# Minibinder designs against a carboxypeptidase regulatory-like domain

The target is a carboxypeptidase regulatory-like domain-containing protein from Bythopirellula.

Target sequence: MLRHHLFLGLTVLLLAVGCAEADPTRQVEGKVTYQGKLLEHGLLSFFPDGARPVNASISTSGTYQVQLLPGDYQVIVNAPPKLPDDFKEGDPLPPPDPNALPVKYSRQQSSGLTATVQMQEGPQTLDFELK

Starting binder: NRRRRRKPTASELEMLEKLKEQIEIMKEIMEQQKKELEANGLDPEGESFIFQREFYEKKIEKYEKIIEGFEKAQ

Folding the sequences together gives this model.
């Protein structure tokens, strides 16, 4: 990279070595259950203090994977009602799922969920067992 | 275009209320994340927020169309 790029405000093009440092995040992965059963969809949201919130989708096998900075997080889980894949307007609506995830898990003030990401190499496993 | 022409069942009314509740929750989540990004001087259009917005906005749009269809039948 040329020195003149530092003087012209394109210093970020002094690539790979200067400002484009190694990713400081850690891979966090795990399972999400409600009353002992794996969730089959939904979104986890991780709220750090003083930094960017991060989202992770929950797979059909109840797993998630996300890159997080080390630190403490408040966590929410939202699993909106699933409609049949072939649902069309005019079809009858299915009844509510009696085992649906309670909406309290979707609000920071009521979810009660937290996570601590340790400063360490390799993936960290964090499972969420919702009651 | 598509209109419901029949009265909703009691079970359908219960599900409609759940869909309305979920719309508000998804909007609250998106707004809270946006406020936290802005409070920290971060771009709310970052990649992680775009992913969540697409997830929720698609569901909101679908639920709103369903609700509208039931309300027009009344």
């Amino acid at each position: 990279m040329l020195r003149h790029h530092l003087f012209l405000g394109l210093t970020v093009l002094l690539l790979a070595v200067g400002c484009a440092e190694a990713d400081p995040t850690r891979q966090v992965e795990g399972k999400v259950t409600y009353q002992g059963k794996l969730l089959e969809h939904g979104l986890l949201s991780f709220f750090p203090d003083g930094a960017r919130p991060v989202n992770a989708s929950i797979s059909t096998s109840g797993t998630y994977q996300v890159q997080l900075l080390p630190g403490d997080y408040q966590v929410i889980v939202n699993a909106p009602p699933k409609l049949p894949d072939d649902f069309k307007e005019g079809d009858p609506l299915p009844p509510p799922d009696p085992n649906a995830l309670p909406v309290k898990y979707s609000r920071q003030q009521s979810s009660g969920l937290t996570a601590t990401v340790q400063m360490q190499e390799g993936p960290q496993t964090l499972d969420f067992e919702l009651k | 275009n598509r209109r419901r022409r029949r009265k909703p069942t009691a079970s359908e009314l219960e599900m409609l209320e759940k869909l309305k509740e979920q719309i508000e929750i998804m909007k609250e989540i998106m707004e809270q994340q946006k406020k936290e990004l802005e409070a920290n001087g971060l771009d709310p259009e970052g990649e992680s927020f775009i992913f969540q917005r697409e997830f929720y906005e698609k569901k909101i749009e679908k639920y709103e169309k369903i609700i509208e269809g039931f309300e027009k039948a009344q």

All structures and outcomes here are model predictions, untested by experiment.

## Design 1

Q: What happens when binder Tyr63 is changed to Lys?

A: Predicted affinity falls sharply, and the starting binder remains the current lead. Tyr63, in the second helix, rests against target Pro80 and Leu83 and hydrogen-bonds to the Pro81 backbone. The variant cannot be placed reliably, perhaps because a charge suits this nonpolar patch poorly.

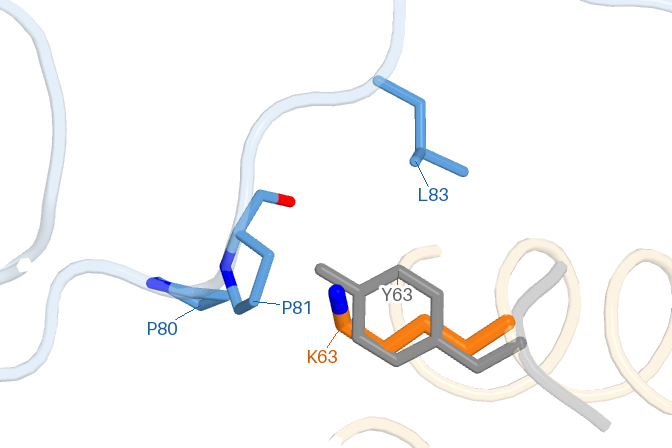
Tyr63 to Lys, overlaid on the earlier pose near target Pro80, Pro81 and Leu83, with the old side chain gray, the new orange and target residues blue. Only one of the repeated predictions is pictured each time, with dashes for its possible hydrogen bonds; the text counts only contacts that most of the models share.

## Design 2

Q: How does the binder fare with Arg6 to Asn, Glu14 to Met and Tyr63 to Val?

A: The set is predicted to be harmless but is not kept. Met14 still meets target Pro96, while Asn6 and Val63 make no lasting contact. Tyr63's interactions therefore seem dispensable here, though new contacts elsewhere, including a hydrogen bond from binder Tyr56 to target Ser45, may compensate.

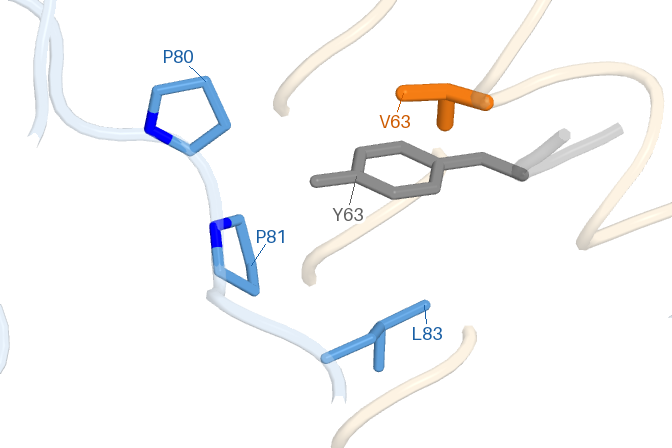
Tyr63 to Val beside target Pro80, Pro81 and Leu83.

## Design 3

Q: What follows from Glu12 to Phe, Glu14 to Ile and Met15 to Phe in the binder's first helix?

A: The variant is far inferior by the score and has no trustworthy binding mode. In the current lead, Glu12 hydrogen-bonds to the backbone of target Leu93, Glu14 touches Pro96, and Met15 nestles among Pro81, Leu93, Pro94 and Pro96. Rigid rings may crowd this loop, but no single substitution can be blamed.

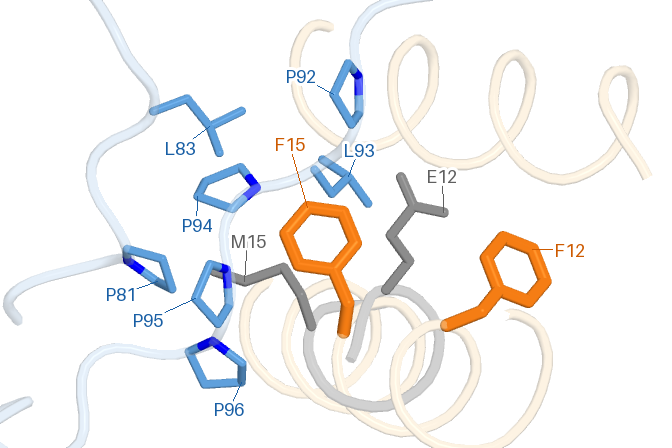
Met15 to Phe and Glu12 to Phe, overlaid on the earlier pose near target Pro81, Leu93 and Pro96.

## Design 4

Q: What about Phe51 to Leu, Tyr63 to Phe and Phe70 to Tyr in the binder's second helix?

A: Predicted affinity holds steady, and the current lead stays. Leu51 preserves the contact with target Leu43 and adds Ala56. Phe63 covers target Pro80 and Pro81 but cannot hydrogen-bond, while Tyr70 keeps Leu93 and bonds to the Asp91 backbone. The nonpolar contacts largely survive, which probably explains the tie.

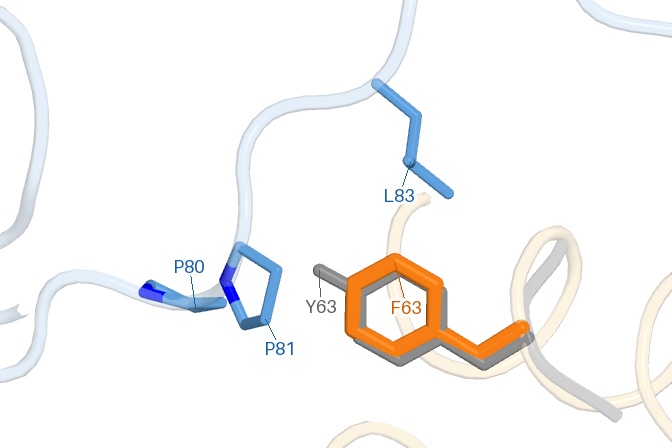
Tyr63 to Phe beside target Pro80, Pro81 and Leu83.

## Design 5

Q: What does binder Phe70 to Gln do alone?

A: It is predicted to be harmless and is not adopted. Gln70 still lies against target Leu93 and adds a hydrogen bond to the Asp91 backbone, while binder Glu12 loses its bond to Leu93. Position 70 apparently does not require a ring.

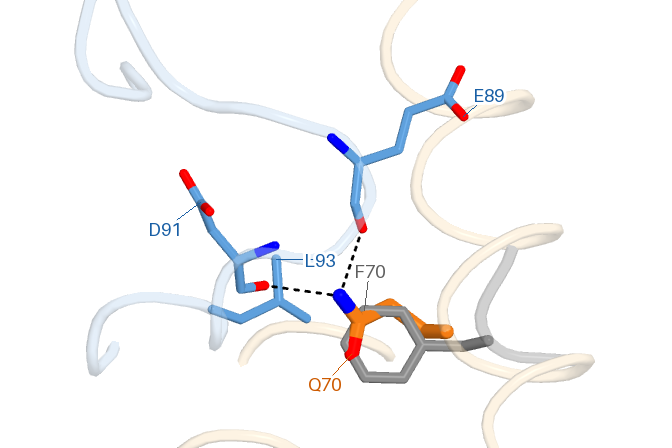
Phe70 to Gln near target Glu89, Asp91 and Leu93.

## Design 6

Q: How do Glu12 to Asp, Gln52 to Leu and Ile66 to Lys affect the binder?

A: They are expected to reduce affinity greatly, and no reliable complex emerges. Asp12 may be too short to reach target Leu93, Leu52 removes a polar group beside target Asn55, and Lys66 brings charge to where isoleucine met target Phe87 and Leu93. Any of these could contribute.

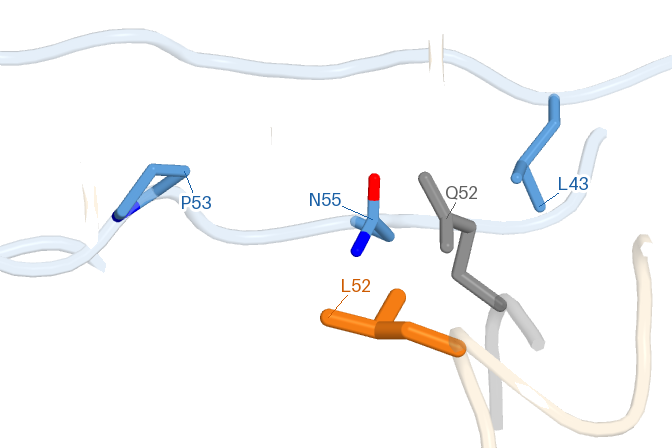
Gln52 to Leu, overlaid on the earlier pose near target Leu43, Pro53 and Asn55.

## Design 7

Q: What is the effect of binder Gln32 to Arg?

A: Predicted affinity is essentially unchanged, so the current lead stands. Gln32, in the first helix, touches target Gln108. The longer arginine hydrogen-bonds to that residue and reaches Phe47, yet the added contacts bring no clear benefit.

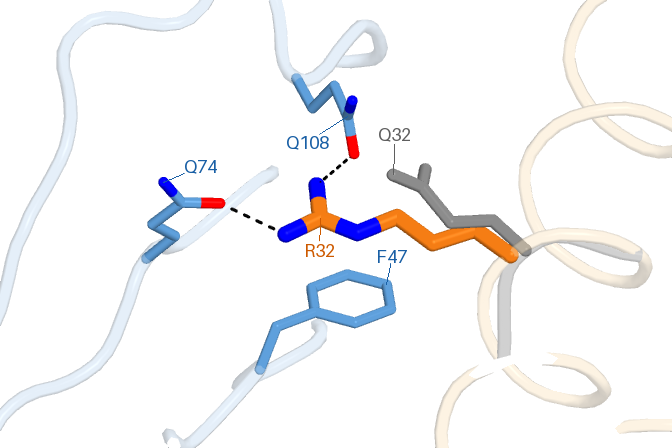
Gln32 to Arg near target Phe47, Gln74 and Gln108.

## Design 8

Q: What happens with Phe55 to Tyr in the binder's second helix?

A: Predicted affinity rises, and this design becomes the current lead. Both rings lie against target Leu43, and elsewhere binder Lys62 loses touch with target Leu83. Tyrosine adds a hydroxyl while preserving the ring, but these contacts do not explain the gain.

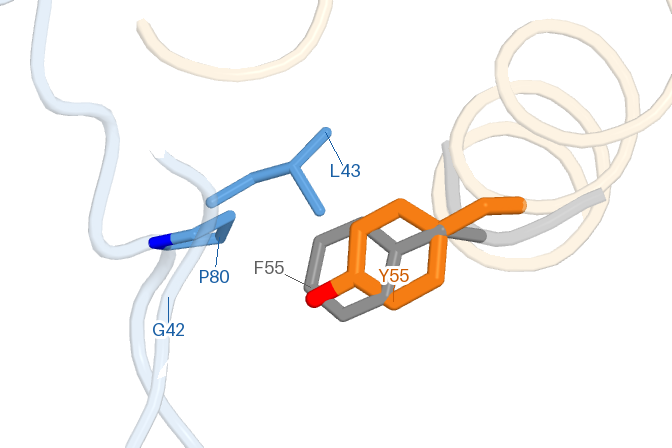
Phe55 to Tyr near target Gly42, Leu43 and Pro80.

## Design 9

Q: Does Arg5 to Asn, in the binder's N-terminal tail, make a difference?

A: The design is level with the current lead by the score and is set aside. Neither side chain engages the target consistently, so this charge probably contributes little.

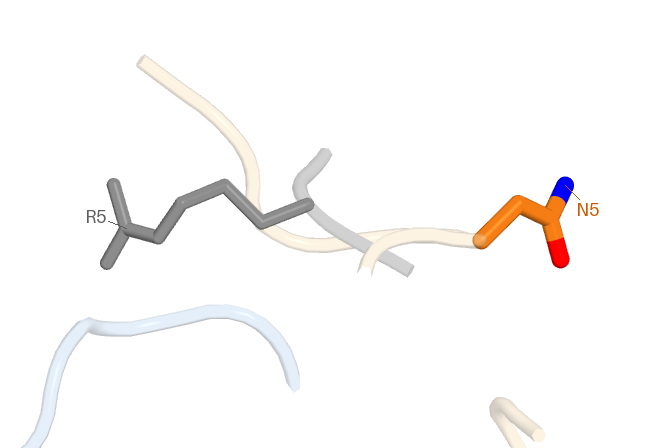
Arg5 to Asn, with the old binder overlaid on the new pose and no target residue close enough to draw.

## Design 10

Q: How does Gln33 to Glu, in the binder's first helix, turn out?

A: It is expected to enhance affinity and joins the current lead. Glu33 retains the hydrogen bond to target Asn55 and the contact with Pro53, but gives up Ser45 and Phe47. Meanwhile, binder Tyr55 gains a hydrogen bond to the backbone of target Gly42, and binder Lys62 returns to Leu83. The benefit may come from this wider adjustment rather than the charge itself.

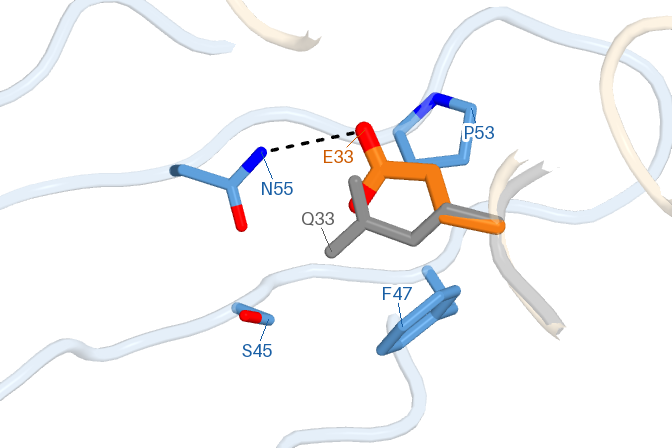
Gln33 to Glu among target Ser45, Phe47, Pro53 and Asn55.

## Design 11

Q: What about Gln22 to Glu, in the same helix?

A: Predicted affinity decreases, and the substitution is dropped. Like glutamine, Glu22 hydrogen-bonds to target Asn78 and lies against Pro80 and Pro81. A charge may be costly beside these prolines. Farther away, binder Asp43 loses its backbone bond to target Arg52, and binder Ser48 its bond to the Asn55 backbone.

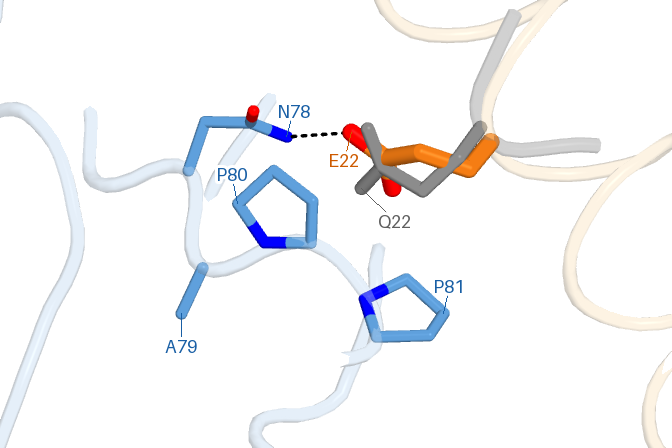
Gln22 to Glu beside target Asn78, Ala79, Pro80 and Pro81.

## Design 12

Q: What comes of combining binder Arg4 to Pro, Leu37 to Thr and Phe70 to Trp?

A: The combination is superior by the score, and all three enter the current lead. Pro4 touches target Gly90, where arginine had no lasting partner. The smaller Thr37 keeps target Arg52 but releases Pro53, and Trp70 offers Leu93 a broader ring. Binder Lys65 also reaches target Glu89. The credit cannot be divided among the substitutions.

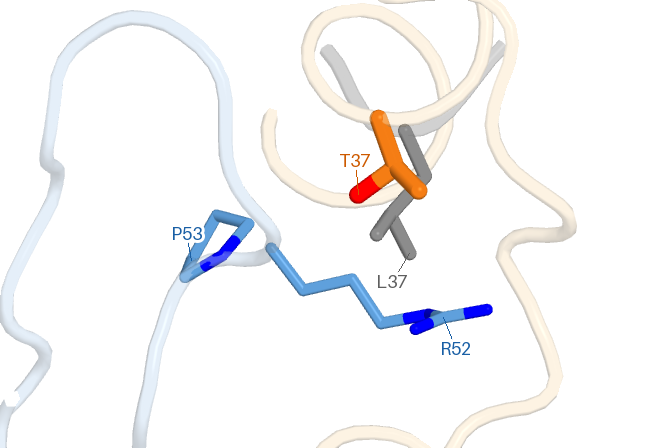
Leu37 to Thr beside target Arg52 and Pro53.

## Design 13

Q: How does binder Gln52 to Tyr compare with the current lead?

A: It is predicted to be harmful and is discarded. Tyr52 still touches target Leu43 and Asn55 but lacks the hydrogen bond that glutamine now makes to Asn55. Nearby, binder Ser48 also loses its bonds to that residue. The ring probably disrupts a polar network that the slimmer amide supports.

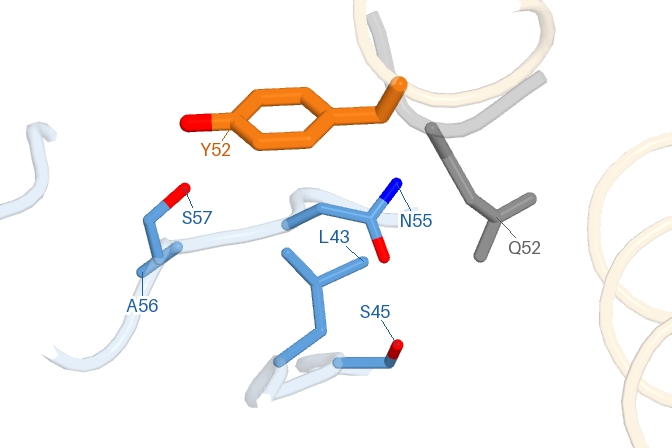
Gln52 to Tyr near target Leu43, Ser45, Asn55 and Ser57.

## Design 14

Q: What does Asn1 to Ser do at the binder's tip?

A: Predicted affinity hardly moves, and the current lead stays. Both small polar residues only graze target Glu89, so the position appears to matter little.

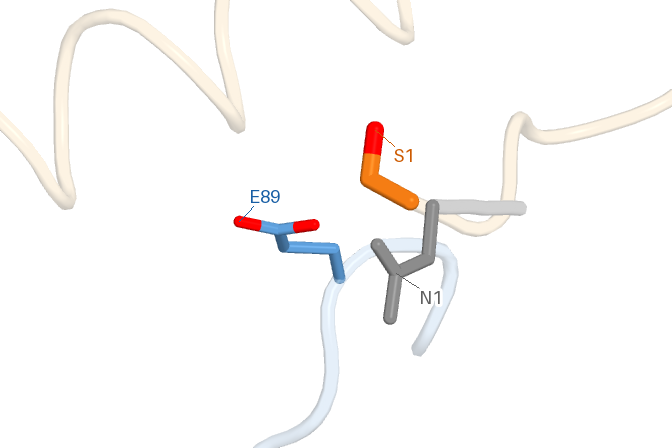
Asn1 to Ser near target Glu89.

## Design 15

Q: And Arg2 to His, next along the binder's tail?

A: This is predicted to be harmless and is not retained. Arg2 forms a salt bridge with target Glu89 in the starting design, but by now merely brushes Glu89 and Gly90. Histidine has no stable contact, and there was probably little to lose.

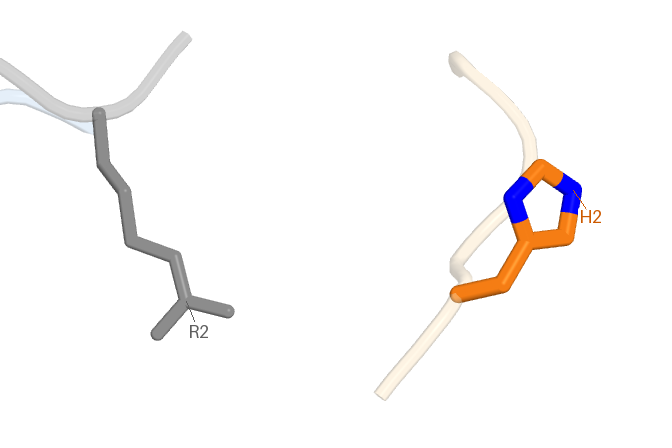
Arg2 to His, with the old binder overlaid on the new pose and no target residue within drawing range.

## Design 16

Q: What results from binder Glu36 to Ala, Ser48 to Gln and Lys65 to Arg?

A: Predicted affinity falls, so the set is dropped. Ala36 touches target Ala51 but gives up glutamate's contact with Phe47 and hydrogen bond to Gln108. Gln48 loses serine's bonds to target Asn55, and binder Glu33 lets go of that residue too. These losses plausibly outweigh Arg65's new salt bridge with target Glu89, though no substitution is isolated.

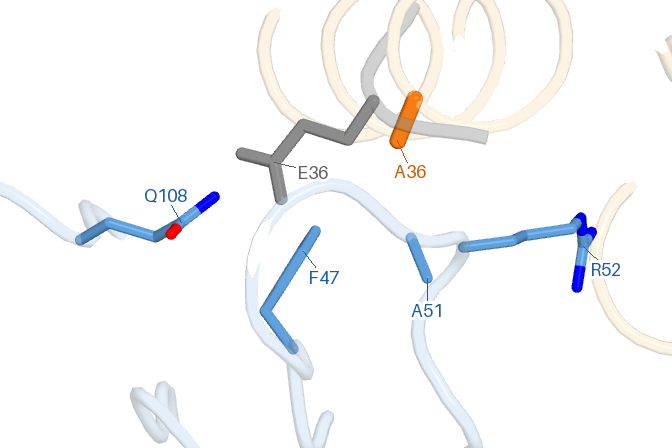
Glu36 to Ala near target Phe47, Ala51, Arg52 and Gln108.

## Design 17

Q: What is the outcome of Gly46 to Asp, in the loop between the binder's helices?

A: It is expected to reduce affinity and is left out. Gly46 skims target Arg52, but aspartate forms no salt bridge there. Binder Thr37 and Asp43 also lose their contacts with Arg52, although new bonds appear nearby. The loop may need a backbone shape that glycine adopts more easily.

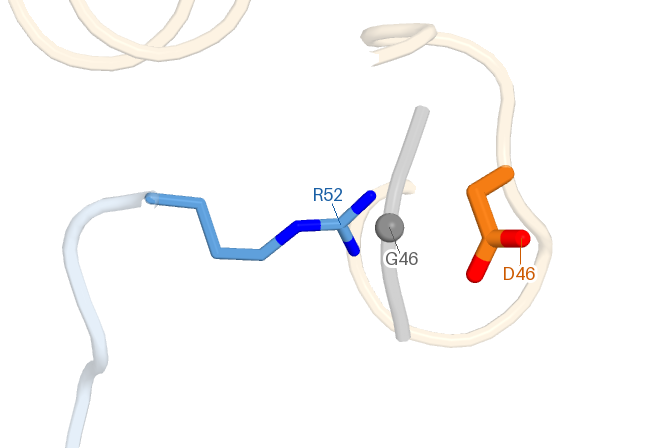
Gly46 to Asp near target Arg52.

## Design 18

Q: How does the binder respond to Lys18 to Val, Glu33 to Asn and Tyr63 to Phe?

A: It ties with the current lead by the score and does not replace it. Val18 keeps target Pro96, Asn33 keeps Pro53 but loses Phe47 and the Asn55 bond, and Phe63 covers Pro80 and Pro81 without a hydrogen bond. Neither Glu33's charge nor Tyr63's hydroxyl seems essential in this combination.

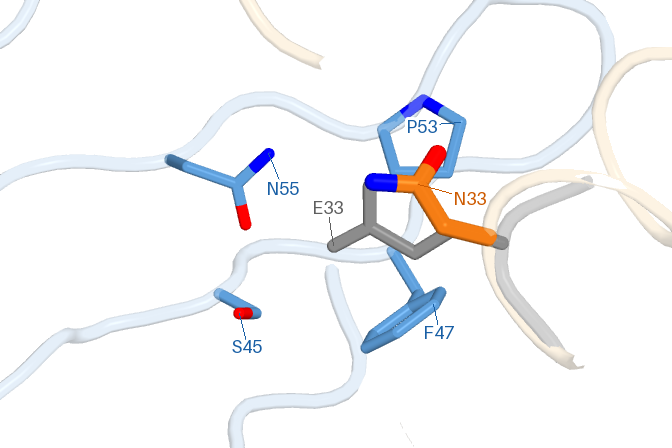
Glu33 to Asn among target Ser45, Phe47, Pro53 and Asn55.

## Design 19

Q: What happens with Leu19 to Tyr in the binder's first helix?

A: Predicted affinity stays about the same, and the substitution is not kept. The larger ring retains target Pro81 and reaches Leu93, but binder Met15, Lys18 and Tyr63 each lose a proline contact. The extra bulk seems to redistribute packing without improving it.

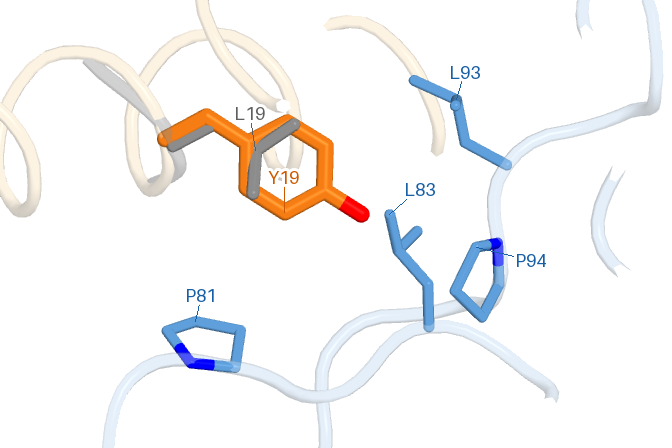
Leu19 to Tyr near target Pro81, Leu83, Leu93 and Pro94.

## What the predictions favor

The best binder is design 12, which carries Arg4 to Pro, Gln33 to Glu, Leu37 to Thr, Phe55 to Tyr and Phe70 to Trp. It is far superior to the start by the score, with a confidently predicted interface.

Final binder: NRRPRRKPTASELEMLEKLKEQIEIMKEIMEQEKKETEANGLDPEGESFIFQREYYEKKIEKYEKIIEGWEKAQ

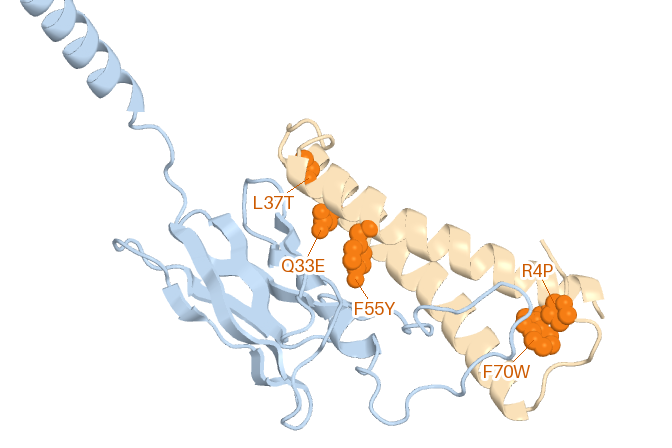
The final complex, with the target pale blue, the binder pale orange and side chains that differ from the start as orange spheres.

Along the target's proline-rich loop, from Pro80 to Pro96, the predictions favor mostly nonpolar cover from binder Met15, Leu19, Tyr63, Ile66 and Trp70. Positions 19, 63 and 70 accept some variety, and neutral Gln22 is preferred beside target Asn78.

On the target's strands, they favor binder Tyr55 against Leu43, with its hydroxyl near the Gly42 backbone, and polar Glu33, Ser48 and Gln52 around target Asn55. Binder Ile29 covers target Ile76, Glu28 pairs with Arg107 and Glu36 bonds to Gln108, although none of these is varied alone. Binder positions 1, 2 and 5 appear tolerant.

The predictions argue against lysine at binder position 63, glutamate at 22, tyrosine at 52 and aspartate in place of Gly46. Changes to Glu12, Met15, Glu36, Ser48 and Ile66 deserve caution, though they appear only in unfavorable combinations. Above all, the predictions favor preserving both the nonpolar cover on the target's loop and the polar network at its Asn55.